User: What is the target, and where does the binder sit on it?

Expert: It is a phage protein from a Gammaproteobacteria bacterium, possibly just one domain of it. The site is mostly helical, mixing hydrophobic and acidic side chains, with a strand and loops at its edges.

User: The target sequence is: MKYTFKAIKYSRNVNLFENSYSDHEAAMQAAFAYVDLYVDNNKAIEELVKTAIKGGTDTSLSFTHDDTTFIIEPENNLQ

The starting binder, a nanobody, is: EVQLVESGGGVVQPGGSLRLSCVASRIDYIIEAMAWYRQTPGNQRDWLATISRRGSTMYADSVKGRFTVSRDNAKNTVYLQMNSLRPEDTALYYCRDPIRQYWGQGTLVTVSS

Backbone model:
Amino acid sequence: MKYTFKAIKYSRNVNLFENSYSDHEAAMQAAFAYVDLYVDNNKAIEELVKTAIKGGTDTSLSFTHDDTTFIIEPENNLQ
Amino acid sequence: EVQLVESGGGVVQPGGSLRLSCVASRIDYIIEAMAWYRQTPGNQRDWLATISRRGSTMYADSVKGRFTVSRDNAKNTVYLQMNSLRPEDTALYYCRDPIRQYWGQGTLVTVSS
Repeated sequence: MKYTFKAIKYSRNVNLFENSYSDHEAAMQAAFAYVDLYVDNNKAIEELVKTAIKGGTDTSLSFTHDDTTFIIEPENNLQ
Repeated sequence: EVQLVESGGGVVQPGGSLRLSCVASRIDYIIEAMAWYRQTPGNQRDWLATISRRGSTMYADSVKGRFTVSRDNAKNTVYLQMNSLRPEDTALYYCRDPIRQYWGQGTLVTVSS
């Protein structure tokens, strides 16, 4: 099952980043790498992402830092 | 277009150390983040460690304390230092750009007495 990772700045209605990944772990690794680039080393956000990766679950993840929302979700659309 | 290239694999005795390197084939490709994986025959690739552009790191529990991922931005290179190697660390080791999803070709590490 594929997963999407995206970063959205809702105040400006802009998708800053979006890509499709082959599984949940791949999307979580992309999120970890991307969050570090754009929100600095915020320890709380970093630990949340690390915990989700170590949990190994097929869960959707959404969190917001400043006005940017980071989303990982399964691709339940037809492709 | 972009090829990631791993090197540094080889044969080592248990308790030994190896350092793997990951580079890009194109000079205009700047490594931002890099992940290390390994694969044994008949199994899926297992994530081991990730380093971000700014140097934040994560490790799988199975290698924490023994493996260290690092980077040298001047050389556009990411390293995996593997210490206290065990026979179960025998695998093909890959680097991967986790954002762009490029894979390397792999470098073989064999730990045997």

How should I read the results?

Expert: All structures and binding effects here are computed predictions, and none is measured. Numbering runs sequentially along each chain, without an antibody scheme. Each design mutates the reference, the best binder so far, and is compared with it. Mutated residues are always the binder's, and the partners they touch are the target's.

User: What happens with Glu32Trp, Ala33Ile, Arg53Tyr and Met58Asp?

Expert: Glu32 and Arg53 touch the target's Leu37, Ala33 meets the target's own Ala33, and Met58 lies against its Phe32, Lys50 and Ile53. The design ranks far lower, with no reliable placement on the target. Added bulk or a charge beside Phe32 could be responsible, but neither is isolated.

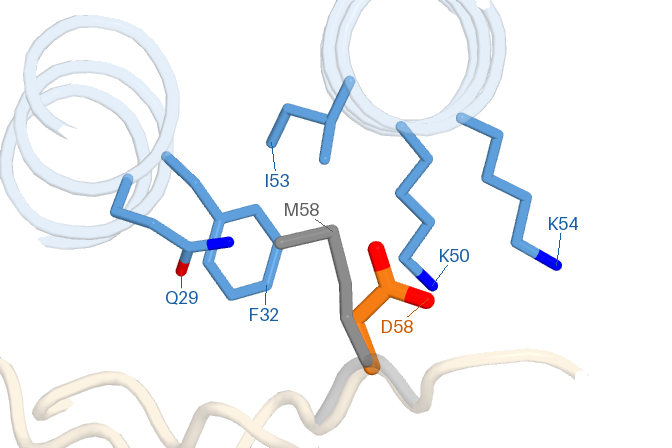
Met58Asp, overlaid on the reference pose near the target's Phe32, Lys50 and Ile53, with the old side chain gray, the new orange and target residues blue. The close-ups each come from a single predicted structure, whose polar contacts are dashed; only those that persist from model to model count as bonds in the text.

User: And Arg54Ile?

Expert: Arg54, in CDR2, touches the target's Asp36 and forms a salt bridge with Asp40. Predicted binding is weaker. Isoleucine keeps the backbone hydrogen bond to Asp36 but loses Asp40, suggesting that this acidic patch prefers a long, positive side chain.

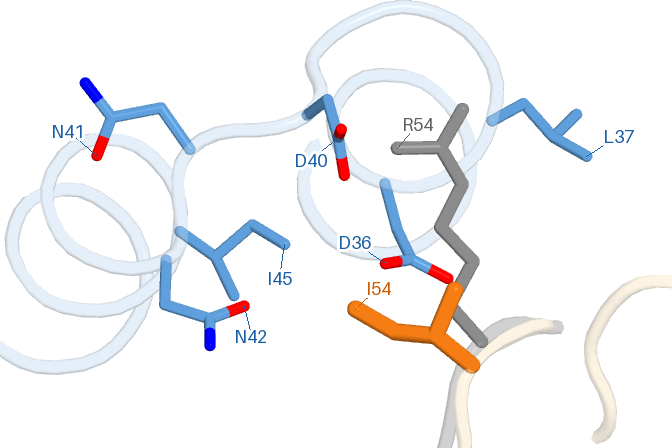
Arg54Ile near the target's Asp36 and Asp40.

User: What about Ser52Gly with Arg53Tyr?

Expert: In CDR2, Ser52 hydrogen-bonds to the target's Asp36, and Arg53 rests on Leu37. The pair outperforms the start in silico and becomes the reference. Gly52 only grazes the target, while Tyr53 keeps Leu37 and adds a backbone hydrogen bond to Asp36. Glycine may let the loop settle, or the ring may suit leucine better.

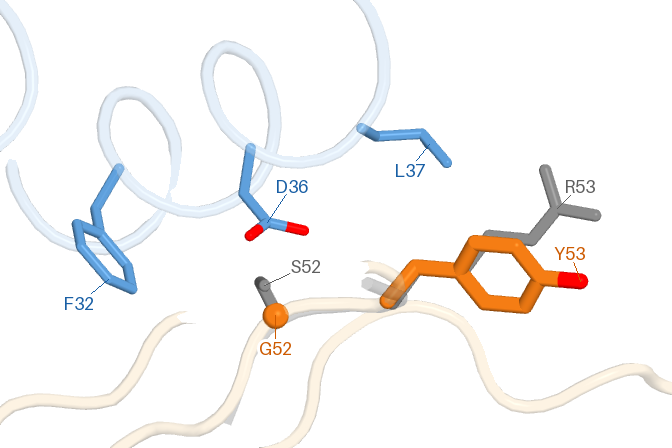
Ser52Gly and Arg53Tyr by the target's Phe32, Asp36 and Leu37.

User: How do Ala33Gly, Ser56Arg, Ile99Phe and Gln101Met fare?

Expert: Ala33 touches the target's Ala33, and Ser56 its Phe32, Asp36 and Glu46. In CDR3, Ile99 meets the target's Phe17, Ala33 and Tyr34, and Gln101 its Ser20 and Tyr21. This design is predicted to bind more tightly, so all four mutations carry forward. Arg56 forms salt bridges with Asp36 and Asp40, hydrogen-bonds to Asn42, and touches Asn41 and Ile45. Phe99 keeps the hydrophobic partners, its backbone bonding to Asn19 as well as Tyr21. Gly33 and Met101 make little contact. The arginine network is a plausible cause, though the credit cannot be divided.

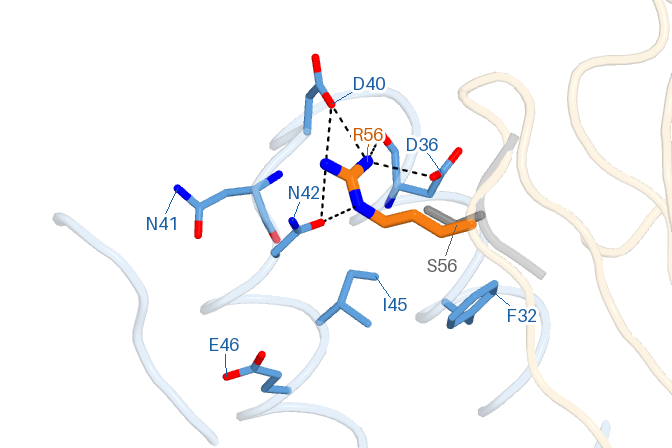
Ser56Arg among the target's Asp36, Asp40, Asn42 and Ile45.

User: What do Glu32Asp, Tyr53Trp, Arg56Phe and Phe99Ile do?

Expert: Glu32 and Tyr53 touch the target's Leu37, Arg56 pairs with its aspartates, and Phe99 lies against its Phe17 and Tyr34. The design underperforms badly in silico, and its position becomes uncertain. Phenylalanine cannot make the salt bridges of Arg56, which may be part of the cause.

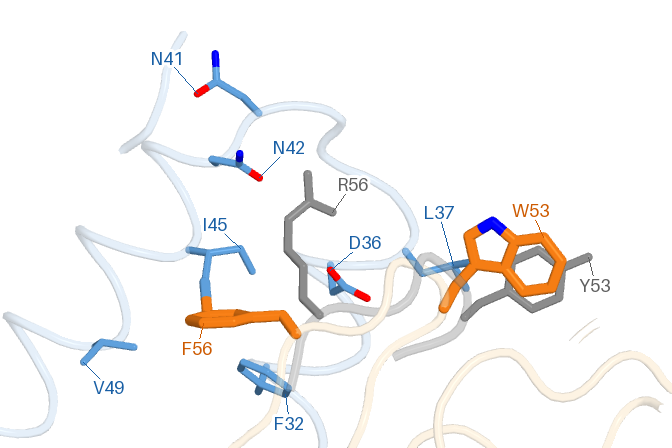
Arg56Phe and Tyr53Trp near the target's Phe32, Asp36 and Leu37.

User: And Arg56Val alone?

Expert: Arg56 reaches the target's Asp36, Asp40 and Asn42. Replacing it is expected to hurt greatly, and no dependable pose emerges. Short, nonpolar valine can supply neither the charge nor the side-chain hydrogen bonds, so the reference seems to rely heavily on this arginine.

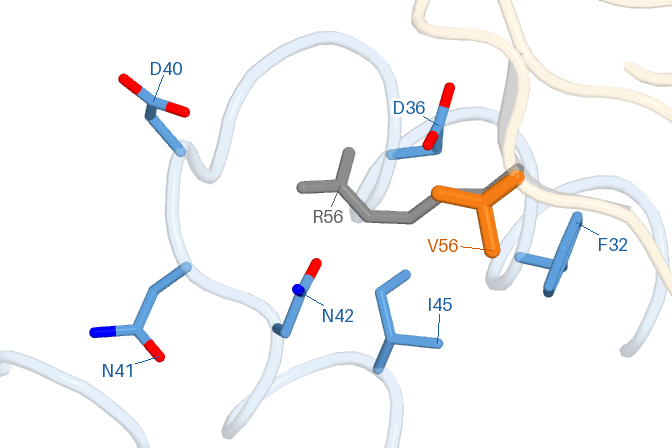
Arg56Val near the target's Asp36, Asp40 and Asn42.

User: How about Tyr53Asn?

Expert: Tyr53 leans on the target's Leu37 and bonds through its backbone to Asp36. The variant ranks lower. Asparagine keeps both contacts, so these do not explain the drop. It may cover leucine less well, and the binder's Trp47 also loses a hydrogen bond to the target's Gln29.

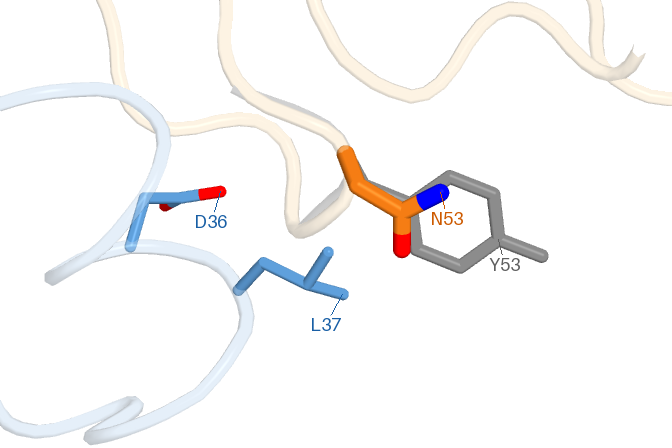
Tyr53Asn beside the target's Asp36 and Leu37.

User: What does Arg54Lys do?

Expert: Arg54 now touches the target's Asp36 and Leu37 and forms a salt bridge with Asp40. Predicted binding is about the same, and the reference stays. Lysine touches the same residues without the salt bridge. Since isoleucine ranks lower here, length and positive charge may matter more than that particular bond.

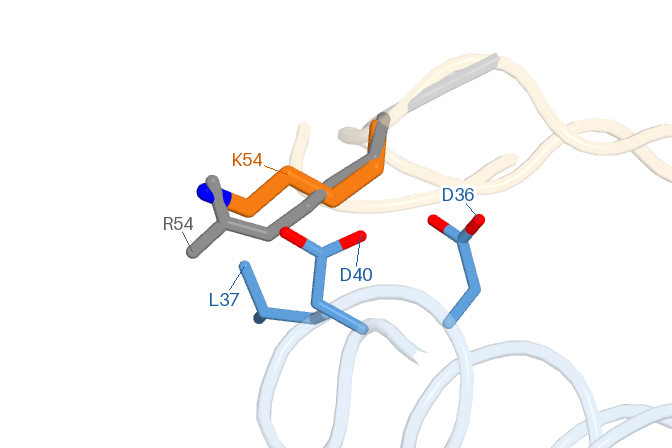
Arg54Lys by the target's Asp36, Leu37 and Asp40.

User: What about Thr50Asp, Arg56Lys, Thr57Asn and Arg96Gln?

Expert: Thr50 hydrogen-bonds to the target's Gln29 and touches Phe32, while Arg56 engages the aspartates. Thr57 and Arg96 make only glancing contact. The design is predicted to bind much more weakly and cannot be placed reliably. Lysine may not reproduce arginine's hydrogen bonds, or Asp50 may sit poorly against Phe32.

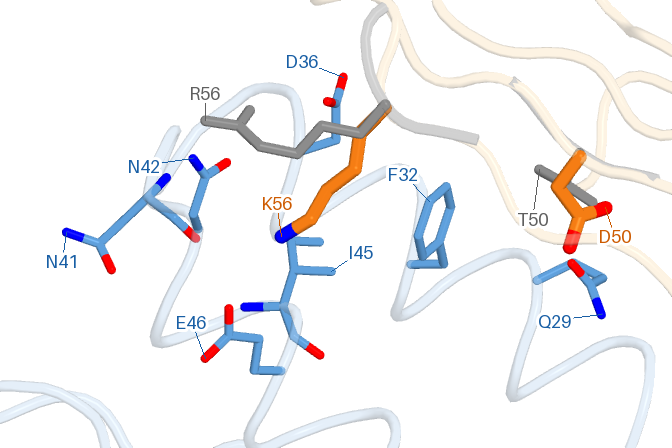
Arg56Lys and Thr50Asp, overlaid on the reference pose near the target's Gln29, Phe32 and Asp36.

User: And Phe99Ser with Met101Tyr?

Expert: Phe99 nestles against the target's Phe17, Ala33 and Tyr34, and Met101 brushes Ser22. Predicted binding is far weaker. Ser99 merely skims Asn19, losing the hydrophobic contacts and backbone hydrogen bonds, while Tyr101 stays peripheral. The uncovered hydrophobic patch is the likelier cause.

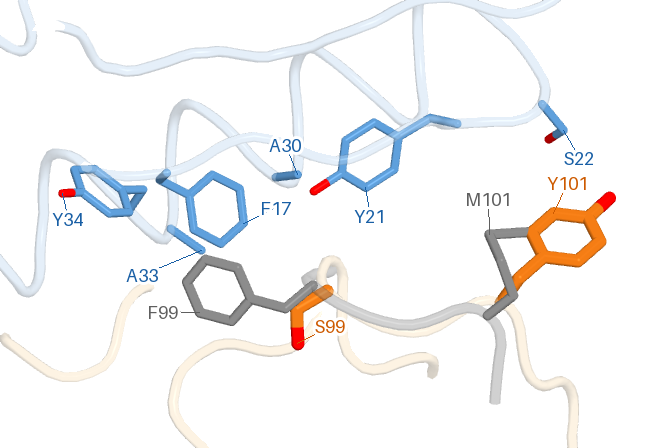
Phe99Ser and Met101Tyr near the target's Phe17, Ser22 and Tyr34.

User: What happens with Met34Val?

Expert: Met34, in CDR1, has no lasting contact with the target. The design ranks higher and becomes the reference. Valine has none either, but the binder's Ala35 now touches the target's Gln29, and Met101 reaches Ala26. The effect is probably indirect, perhaps through a shift in the binder's internal packing.

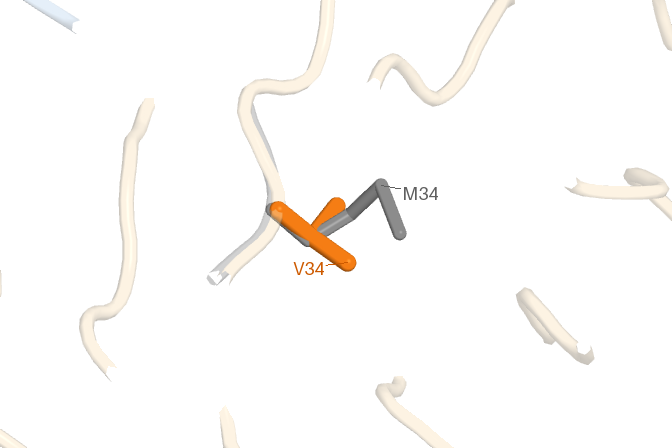
Met34Val, with no target residue close enough to be drawn.

User: How do Arg56Leu and Phe99Leu fare?

Expert: Arg56 pairs with the target's Asp36 and Asp40, and Phe99 covers the patch around Phe17. Together the mutations are expected to hurt severely. Leu99 keeps the old contacts and adds Ala30, whereas Leu56 touches only Phe32 and Ile45. Losing the arginine's polar network probably matters most.

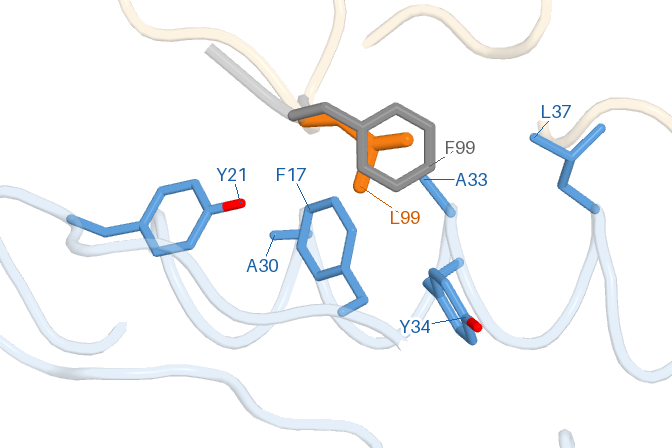
Phe99Leu among the target's Phe17, Ala30, Ala33 and Tyr34.

User: And Ala35Glu?

Expert: Ala35 sits against the target's Gln29. This design ranks far lower, with no trustworthy pose. Glutamate probably crowds a tight space and brings negative charge near the target's Glu25.

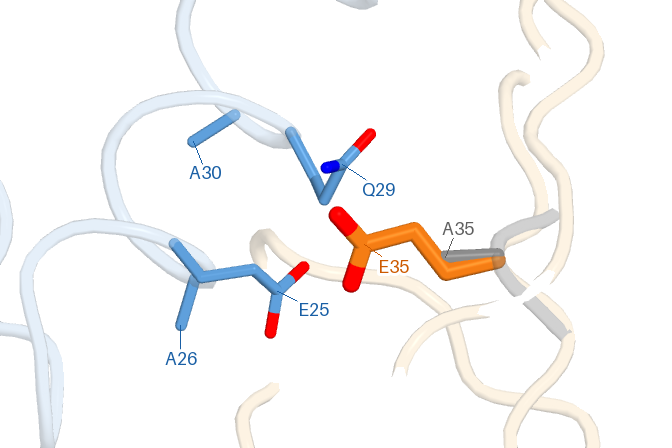
Ala35Glu, overlaid on the reference pose near the target's Glu25 and Gln29.

User: What about Glu32Met, Gly52Pro, Phe99Leu and Arg100Lys?

Expert: Glu32 touches the target's Leu37, and Phe99 its hydrophobic patch. Gly52 grazes its Phe32 and Asp36, and Arg100 its Tyr21. In silico, the design underperforms by a wide margin. The new residues largely keep those partners, but the binder's Ala35 and Trp47 lose interactions with Gln29, and Arg54 loses its close packing against Asp40. Proline might distort CDR2, though no single cause is clear.

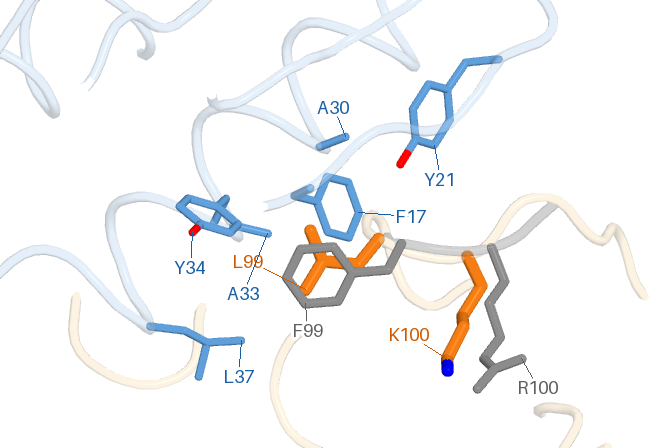
Phe99Leu and Arg100Lys near the target's Phe17, Tyr21 and Tyr34.

User: What do Arg96Lys and Pro98Lys do?

Expert: In CDR3, Arg96 skims the target's Ala26 and Gln29, and Pro98 presses on its Gln29 and Ala33. Predicted binding is much weaker, and the placement is uncertain. Lys98 may be too long and charged for this helix face, or the loop may need proline's rigidity.

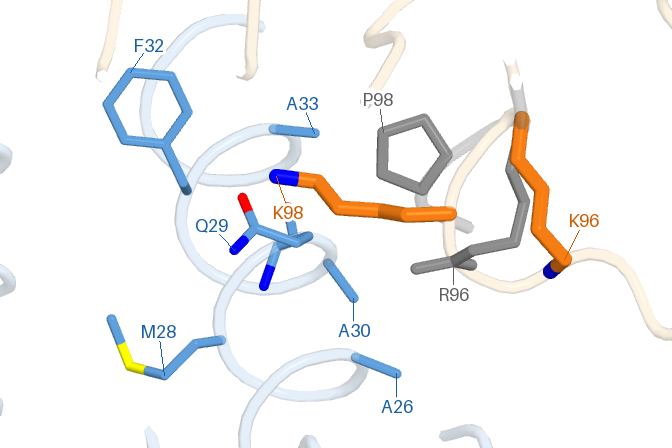
Arg96Lys and Pro98Lys, overlaid on the reference pose near the target's Ala26, Gln29 and Ala33.

User: And Tyr53Trp, Arg56His, Thr57Tyr and Phe99Arg?

Expert: Tyr53 contacts the target's Leu37, Arg56 its aspartates and Phe99 its hydrophobic patch, while Thr57 brushes Phe32. The design ranks far lower and has no convincing pose. Histidine is short and mostly neutral, and Arg99 would put charge on a nonpolar surface, so either could contribute.

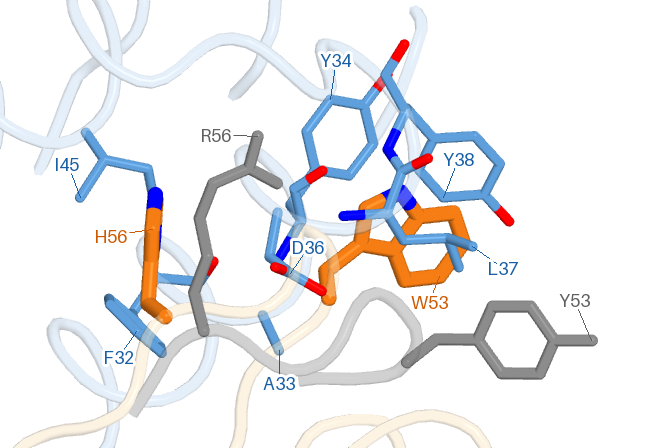
Arg56His and Tyr53Trp, overlaid on the reference pose near the target's Phe32, Asp36 and Leu37.

User: How about Gly52Ser, Arg56Ser, Phe99Ile and Met101Gly?

Expert: Gly52 lies near the target's Asp36, Arg56 bridges Asp36 and Asp40, Phe99 covers the Phe17 patch, and Met101 touches Tyr21 and Ala26. The variant is predicted to bind far more weakly. Both serines hydrogen-bond to Asp36 and Ile99 keeps the patch, but the salt bridges from position 56 disappear and Gly101 has no steady partner. Those losses probably outweigh what remains.

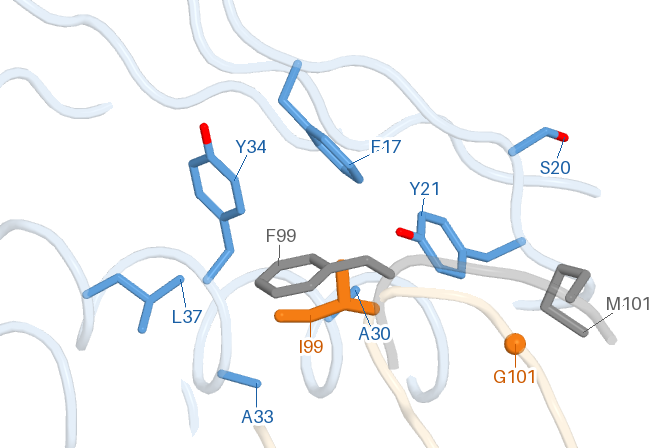
Phe99Ile and Met101Gly near the target's Phe17, Tyr21 and Tyr34.

User: What happens with Gly52Lys, Arg54Lys, Pro98Phe and Phe99Met?

Expert: Gly52 skirts the target's Phe32 and Asp36, Arg54 pairs with Asp40, Pro98 meets Gln29 and Ala33, and Phe99 lies against Phe17 and Tyr34. The combination is expected to hurt greatly, and no reliable pose is found. Arg54Lys alone is about neutral, so crowding at positions 52 and 98 is a likelier suspect.

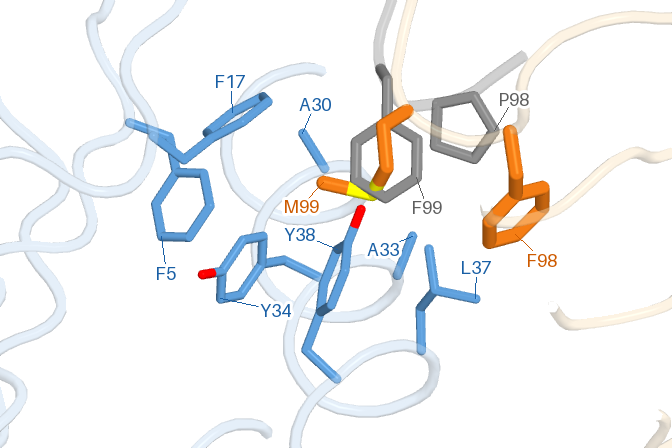
Pro98Phe and Phe99Met near the target's Phe17, Ala33 and Tyr34.

User: Which design is best overall?

Expert: The one combining Ala33Gly, Met34Val, Ser52Gly, Arg53Tyr, Ser56Arg, Ile99Phe and Gln101Met. It ranks far higher than the start, with a confidently predicted interface.

Its sequence is: EVQLVESGGGVVQPGGSLRLSCVASRIDYIIEGVAWYRQTPGNQRDWLATIGYRGRTMYADSVKGRFTVSRDNAKNTVYLQMNSLRPEDTALYYCRDPFRMYWGQGTLVTVSS

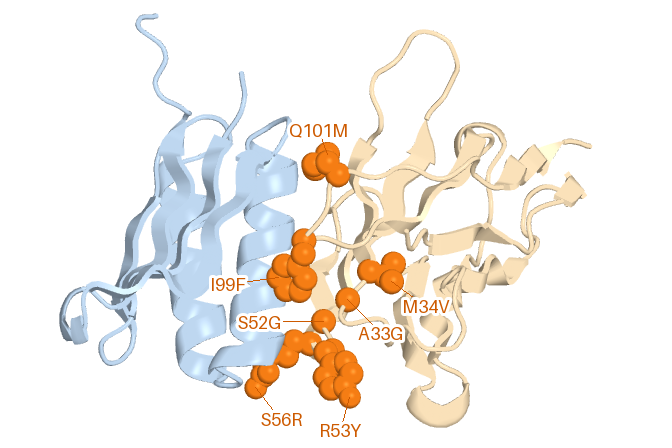
The final complex, with the target pale blue, the binder pale orange and side chains that differ from the start as orange spheres.

User: So what does this target want from a binder?

Expert: The predictions favor positive side chains facing the target's Asp36 and Asp40: arginine at binder position 56, and arginine or lysine at 54. Tyrosine at 53 suits the target's Leu37 better than asparagine does. They also favor a large hydrophobic residue at 99, over the target's Phe17, Ala33 and Tyr34, although that position is never changed alone.

Near the target's Gln29 and Phe32, the best design keeps the compact Ala35, Thr50, Gly52 and Pro98, while its framework Tyr37 and Trp47 hydrogen-bond to the target's Glu25 and Gln29. Valine at 34 is expected to help indirectly.

The predictions argue against replacing Arg56, putting isoleucine at 54 or placing glutamate at 35. Less certainly, since the evidence comes from combined mutations, they disfavor a polar residue at 99 and bulk at 52 or 98.